A tryptophan, with its broad double ring, sits among the strands of Immunity protein 50, surrounded by other aromatic side chains and several charged ones. This surface is the target for a minibinder of 92 residues.

Target sequence: MKTIKFRNWELIVNDELTKLTYEKVEIGNADSCVCNECKNYSNYRENAFPEEIKNLFIEIGINYRKESEVTRYCKQNNGLHLYGGWFHFKGEFIGKNCEVPVRENSFTFELTKIEENFSIGFRNDNALSFFEDGKNLVQIEFETEIPWTIDKELEADLM

Starting binder: SDFEPVALLVLNLIYKSGEPVFVRVILFRRIDAGPDTPEDDRTYVLIHVDREMSRVIKNERELDEVLAELDQFGPAQKALLKERVLLFIADN

Computed backbone of the complex, before any changes:
């Protein structure tokens, strides 16, 4: 267990277990998908994360190439495509929870902007986790806006 | 190409199998809509069942079509999803 201070959060991380878990994962979600949106994400992924976030993930033990899920939401007015996805680590966090209740049994996310095109949030969940034990997991939600970088003819529909 | 996300709703549903799943509902609004833009072309809703599928709907009829395809959910969960999506649209 180690304690990581990241902006206004304190992360209490089992970095050894987290790293070992991600080492057993062969490929991220986008790499297992044949659709053009996933191919675009896989092609641009190395540039989809701020260096601050890449460095954070190294300290936590997350491999940013191995997302639990990533989904394209839309093409925005600025021509960038909005993607959302998540990762997990074993541990706890102190700070803003990105879950905001809306009605009973539902919520929305309030993510924190890290850079113009990247936002992140922390919550307690184990959705699609790679971990054998789904207890004591922090789910890292992210949104990233990336360009279309594969063949223009394949660019996803306007929505 | 001129849409923006307006709101997000995440629902915790239960498959017929008893396994939990999240369904993400994202409302998009067309930025370049003018007075002559048809109503069905002003707002879109993405319904994403984690790990399985995404569908875009423009109205209640299309929502009903998506629900009819979701055999992994029982009638009560389908009714809940429908009610919550329609409320979500009305609230935004």
């Amino acid at each position: 267990m180690k304690t990581i201070k990241f902006r206004n959060w304190e992360l209490i991380v089992n970095d050894e277990l987290t790293k070992l878990t991600y080492e057993k994962v062969e490929i991220g979600n986008a790499d297992s998908c044949v659709c053009n949106e996933c191919k675009n994400y896989s092609n641009y992924r190395e540039n989809a994360f701020p260096e601050e976030i890449k460095n954070l993930f190294i300290e936590i033990g997350i491999n940013y190439r191995k997302e639990s899920e990533v989904t394209r939401y839309c093409k925005q007015n600025n021509g960038l495509h909005l993607y959302g996805g998540w990762f997990h680590f074993k541990g706890e966090f102190i700070g803003k929870n990105c879950e905001v209740p809306v009605r009973e049994n539902s919520f929305t996310f309030e993510l924190t902007k890290i850079e113009e095109n990247f936002s992140i949030g922390f919550r307690n969940d184990n959705a699609l986790s790679f971990f054998e034990d789904g207890k004591n997991l922090v789910q890292i939600e992210f949104e990233t806006e990336i360009p279309w970088t594969i063949d223009k003819e394949l660019e996803a529909d306007l929505m | 190409s001129d849409f923006e996300p307006v709101a997000l709703l995440v629902l915790n549903l239960i498959y017929k199998s008893g396994e939990p799943v999240f369904v993400r509902v994202i409302l998009f609004r067309r930025i370049d809509a003018g007075p002559d833009t048809p109503e069905d072309d002003r707002t879109y809703v993405l319904i994403h069942v984690d790990r399985e599928m995404s569908r875009v709907i423009k109205n209640e009829r299309e929502l009903d079509e998506v629900l009819a395809e979701l055999d992994q959910f029982g009638p009560a969960q389908k009714a809940l999803l429908k009610e919550r999506v329609l409320l979500f649209i009305a609230d935004n």

Each design makes one mutation in the current lead, the best binder so far. All structures and changes in binding are computed, and none has been checked by experiment.

What happens when the starting binder changes from L to V at position 11, in its first strand?

Result: The mutation is predicted to strengthen binding, and this design becomes the current lead. Both side chains only graze target N105 and S106. Nearby, however, binder N12 now makes a backbone-to-backbone hydrogen bond with target N105, and binder L9 meets target S106. Valine's branched shape favors strands, so it may help align its neighbors.

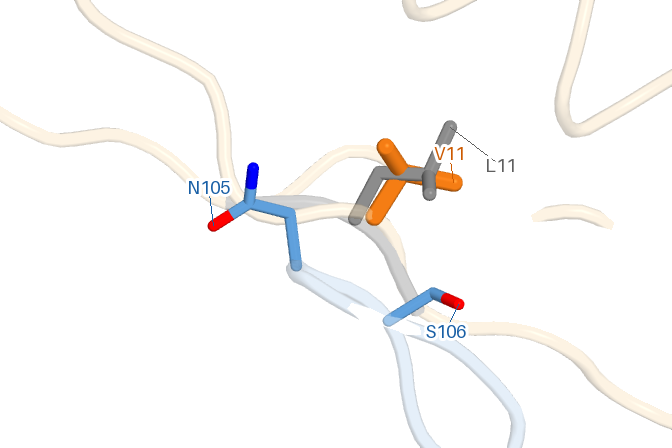
L to V at binder position 11 beside target N105 and S106, with the old side chain gray, the new one orange and target residues blue. Throughout, dashed lines are the polar contacts of just the one model drawn; a bond that most other predictions lack is treated as absent in the text.

How does L to K at position 8, in the same strand, fare?

Result: It is expected to hurt, so L8 stays. Lysine keeps the backbone hydrogen bond to target T108, reaches target Y73 and forms a salt bridge with target E143, but it gives up leucine's contact with target F109. The new charge pair apparently cannot make up for losing a hydrophobic side chain against that ring.

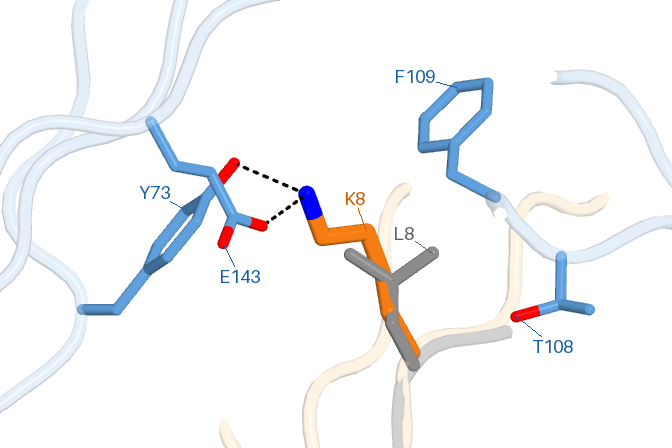
L to K at binder position 8, with target Y73, T108, F109 and E143.

What does V to M at position 11 do?

Result: Methionine is predicted to diminish binding, and V11 is kept. Contact with target N105 and S106 remains marginal, while binder N12 loses its backbone pairing with N105 and binder L9 leaves target V102. Like leucine, methionine lacks valine's branch next to the backbone, which suggests that this position matters through the shape of the strand.

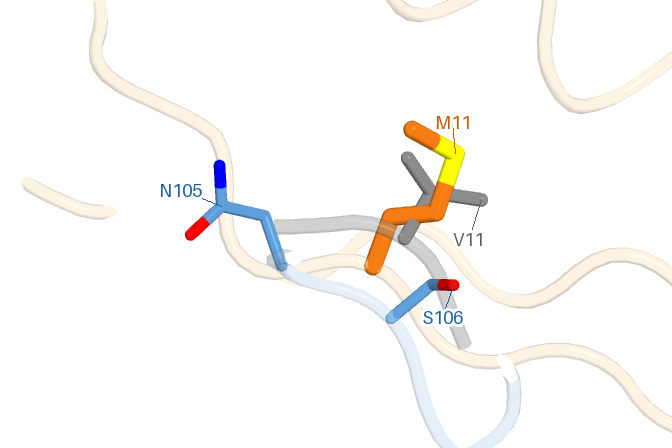
V to M at binder position 11, with target N105 and S106.

In the binder's third strand, what follows from Y to R at position 44?

Result: This mutation is predicted to be advantageous and joins the current lead. Arginine lies against target M159 just as tyrosine does, and binder F28 loses a contact with target Y73, so the contacts do not explain the gain. Attraction to the negatively charged end of the target chain at M159 is one possibility.

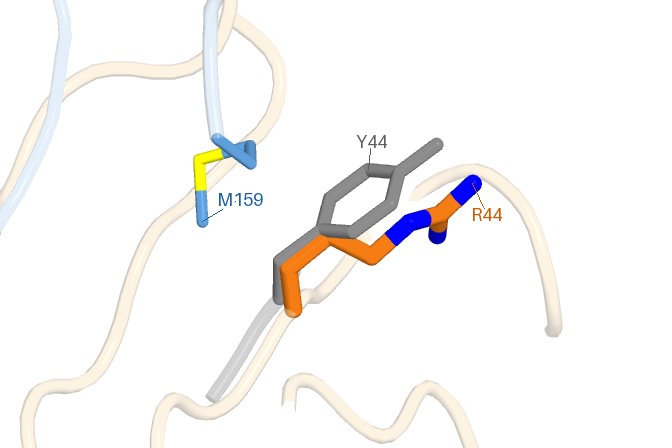
Y to R at binder position 44, with target M159.

What about F to W at position 28, in the second strand?

Result: The change is predicted to be severely damaging, and F28 remains. Tryptophan retains the contacts with target C74 and M159 and adds Y73. Farther along the strand, though, binder R24 loses its salt bridge to target E69 and its hydrogen bond to target T71, while binder F22 leaves target W86. The larger ring may force the strand to sit differently.

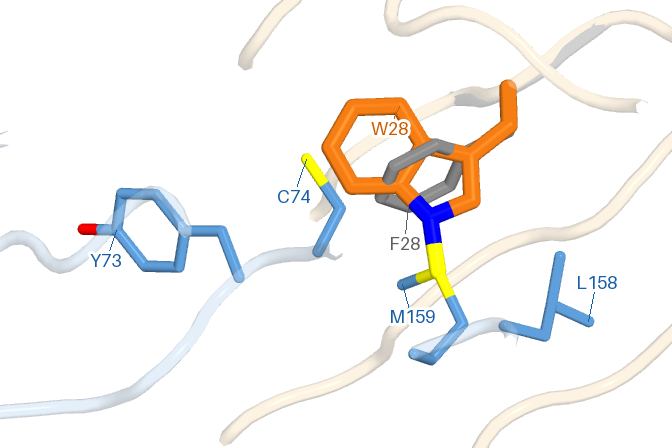
F to W at binder position 28, with target Y73, C74, L158 and M159.

How does the binder respond to L to E at position 46, in the third strand?

Result: Glutamate is predicted to weaken binding greatly, so the current lead stands. Binder L46 rests against target Y73, but the new design cannot be placed reliably on the target, leaving its contacts unknown. A likely cause is the cost of partly burying a negative charge against an aromatic ring.

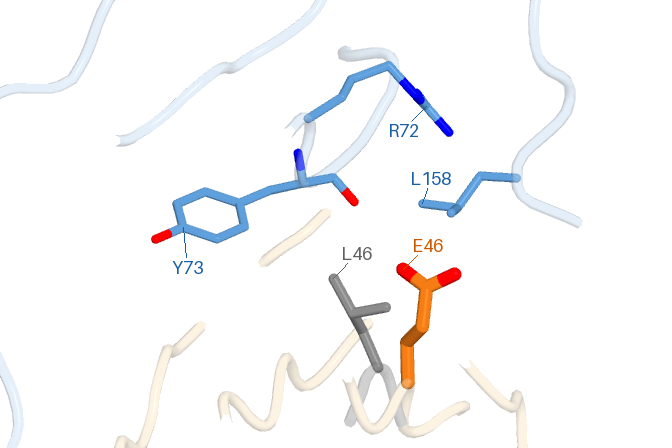
L to E at binder position 46, with target R72, Y73 and L158.

What is the effect of F to K at position 22, in the second strand?

Result: It is predicted to be tolerated, with no clear gain, and is not carried forward. Phenylalanine touches target W86 and A127, whereas lysine lies along target F107 and forms a salt bridge with target D125. Binder R24 gains a salt bridge to target E141, but both it and binder R51 lose theirs to target E69. These exchanges may roughly cancel.

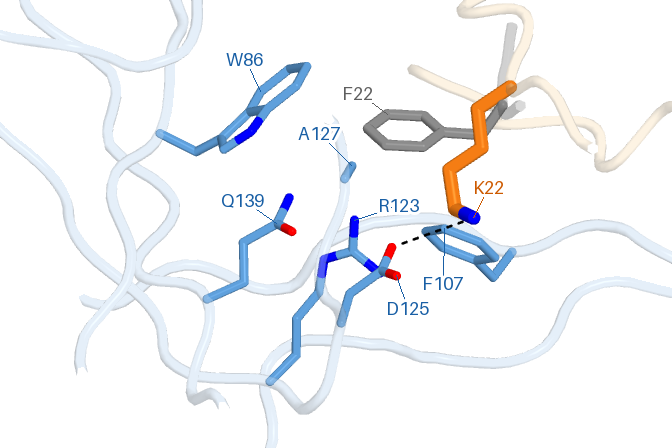
F to K at binder position 22, with target residues including W86, F107, D125 and A127.

In the binder's second helix, what comes of D to E at position 91?

Result: The swap is predicted to be harmless but no improvement, so D91 stays. Either acid forms a salt bridge with target R103, whose long, flexible side chain can probably accommodate the difference in reach.

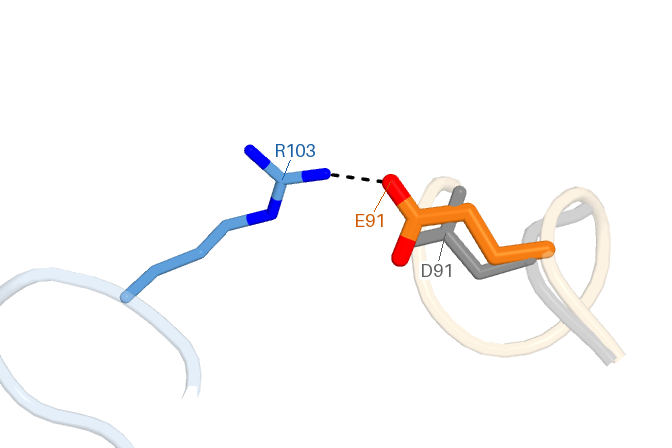
D to E at binder position 91, with target R103.

How does a design with R to Y at position 24, in the second strand, compare?

Result: Tyrosine is predicted to be harmful, and R24 is retained. In the current lead, this arginine forms a salt bridge with target E69, hydrogen bonds to target T71 and Y73, and leans on the rings of Y73 and W86. Tyrosine touches target W86 and F109 but makes none of those polar links. This patch seems to suit a side chain that combines a long stem with a positive, hydrogen-bonding tip.

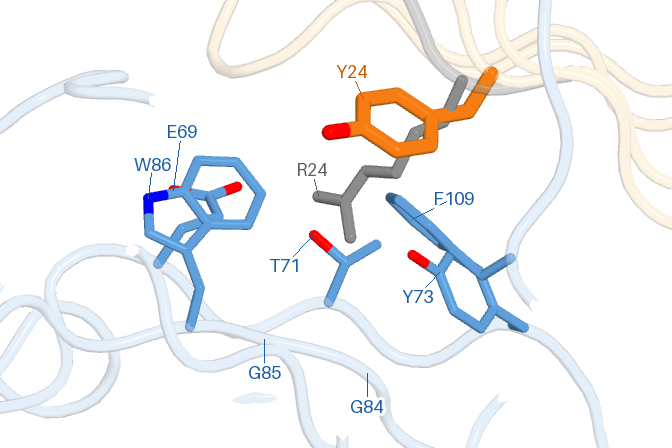
R to Y at binder position 24, with target residues including E69, T71, Y73, W86 and F109.

What happens with D to P at position 50, in the loop after the third strand?

Result: Proline is predicted to boost binding, making this design the current lead. Both residues contact target W86 and L128, but aspartate also holds a negative charge near target E69. Removing that repulsion, and perhaps stiffening the loop, plausibly explains the gain. It comes even though binder R24 loses its links to target E69 and T71, so those particular links appear dispensable.

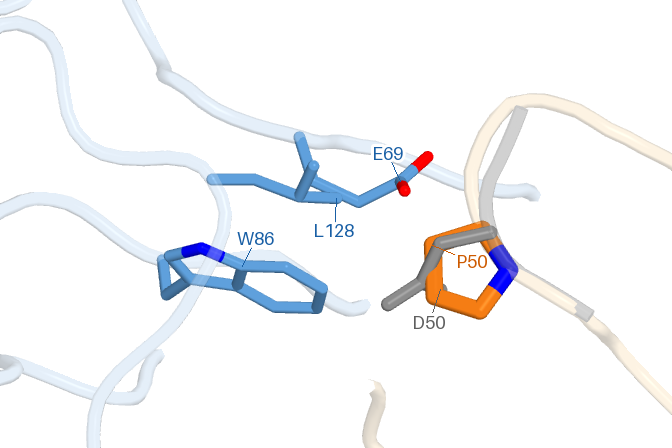
D to P at binder position 50, with target E69, W86 and L128.

And what of L to P at position 87, in the second helix?

Result: Here proline is expected to hurt, and L87 stays. Leucine's contact with target R103 disappears, as does the salt bridge from binder D91 to that arginine. Proline lacks the backbone hydrogen that a helix uses for bonding, so it probably distorts the segment carrying both positions.

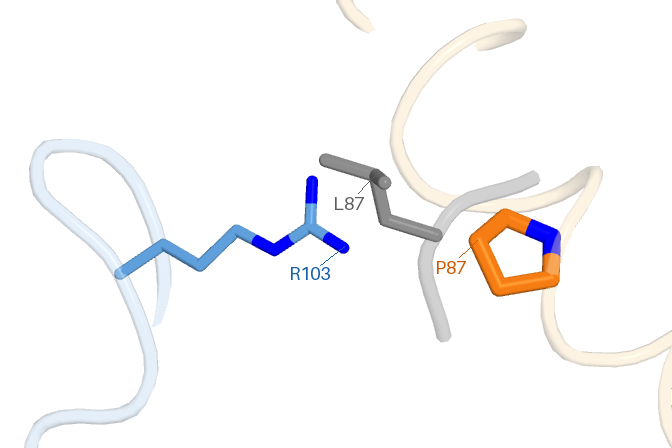
L to P at binder position 87, with target R103.

Where does L to M at position 46 leave the binder?

Result: Binding is predicted to be essentially unchanged, and the current lead keeps L46. Methionine preserves the contact with target Y73, and binder V56 picks up one with target M159. Set beside the glutamate design, this suggests that hydrophobic character matters more here than exact shape.

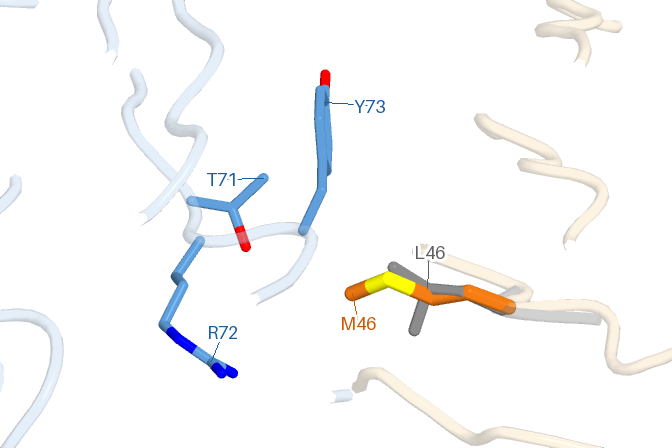
L to M at binder position 46, with target T71, R72 and Y73.

What does F to Q at position 22 do?

Result: Glutamine is predicted to be helpful and enters the current lead. Before the mutation, phenylalanine sits against target R123, D125, N126 and A127, a largely polar patch. Glutamine hydrogen bonds to R123 and D125 and touches target F107, while binder L8 gains contact with target Y73. An amide can both donate and accept hydrogen bonds, which may suit this mixture of charges better than a nonpolar ring or lysine's positive tip.

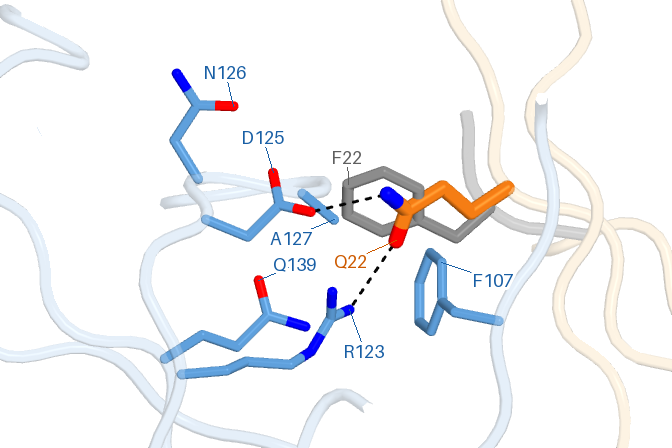
F to Q at binder position 22, with target residues including F107, R123, D125, N126 and A127.

Near the beginning of the binder chain, how does D to K at position 2 fare?

Result: Reversing the charge is predicted to be tolerated without benefit, so D2 remains. Aspartate only skims target N77 and L158, and lysine only N77. The position is probably too peripheral for its charge to matter much.

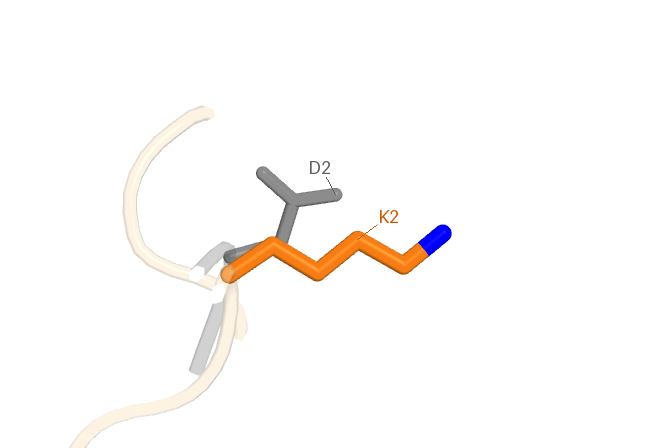
D to K at binder position 2, with no target residue near enough to be drawn.

What follows from L to I at position 87?

Result: Isoleucine is predicted to be harmless, with binding about level, and is not adopted. Like leucine, and unlike proline, it stays against target R103. Either hydrophobic shape seems adequate as long as the helix can present it.

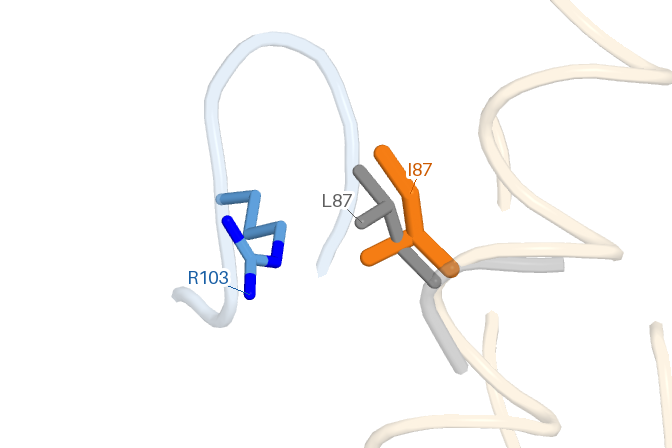
L to I at binder position 87, with target R103.

The best design overall combines L to V at position 11, Y to R at position 44, D to P at position 50 and F to Q at position 22. Together, these mutations are predicted to strengthen binding greatly over the starting binder, and the interface is modelled with confidence.

Final binder: SDFEPVALLVVNLIYKSGEPVQVRVILFRRIDAGPDTPEDDRTRVLIHVPREMSRVIKNERELDEVLAELDQFGPAQKALLKERVLLFIADN

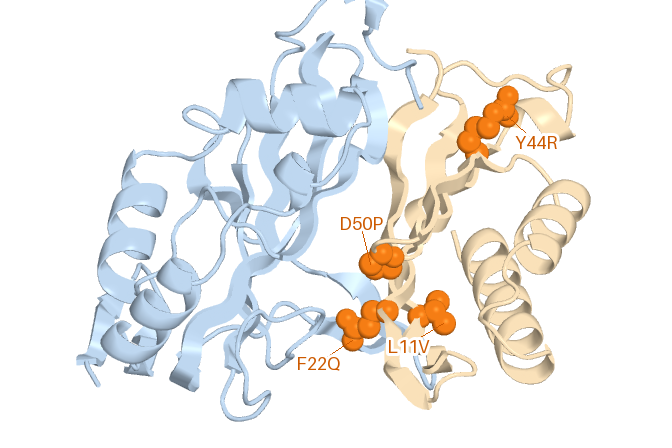
The final complex, with the target pale blue, the binder pale orange and the side chains that differ from the start shown as orange spheres.

For this target, the predictions favor a binder whose first strand pairs with the target backbone, V10 with target F107 and N12 with target N105. That strand does best with hydrophobic L8 against target F109 and a strand-friendly valine at position 11. Across the binder's sheet, they favor leucine or methionine at 46 against target Y73, phenylalanine at 28 against target C74 and M159, and arginine at 44 beside M159.

Where the target mixes rings with charges, the preferred binder residues are arginine at 24, reaching target W86 and E141, glutamine at 22, bridging target R123 and D125, and uncharged proline at 50 beside target E69. On the helix, leucine or isoleucine at 87 and either acid at 91 engage target R103. The predictions argue against lysine at 8, methionine at 11, tyrosine at 24, aspartate at 50 and proline at 87, and most strongly against tryptophan's extra bulk at 28 and glutamate's charge at 46.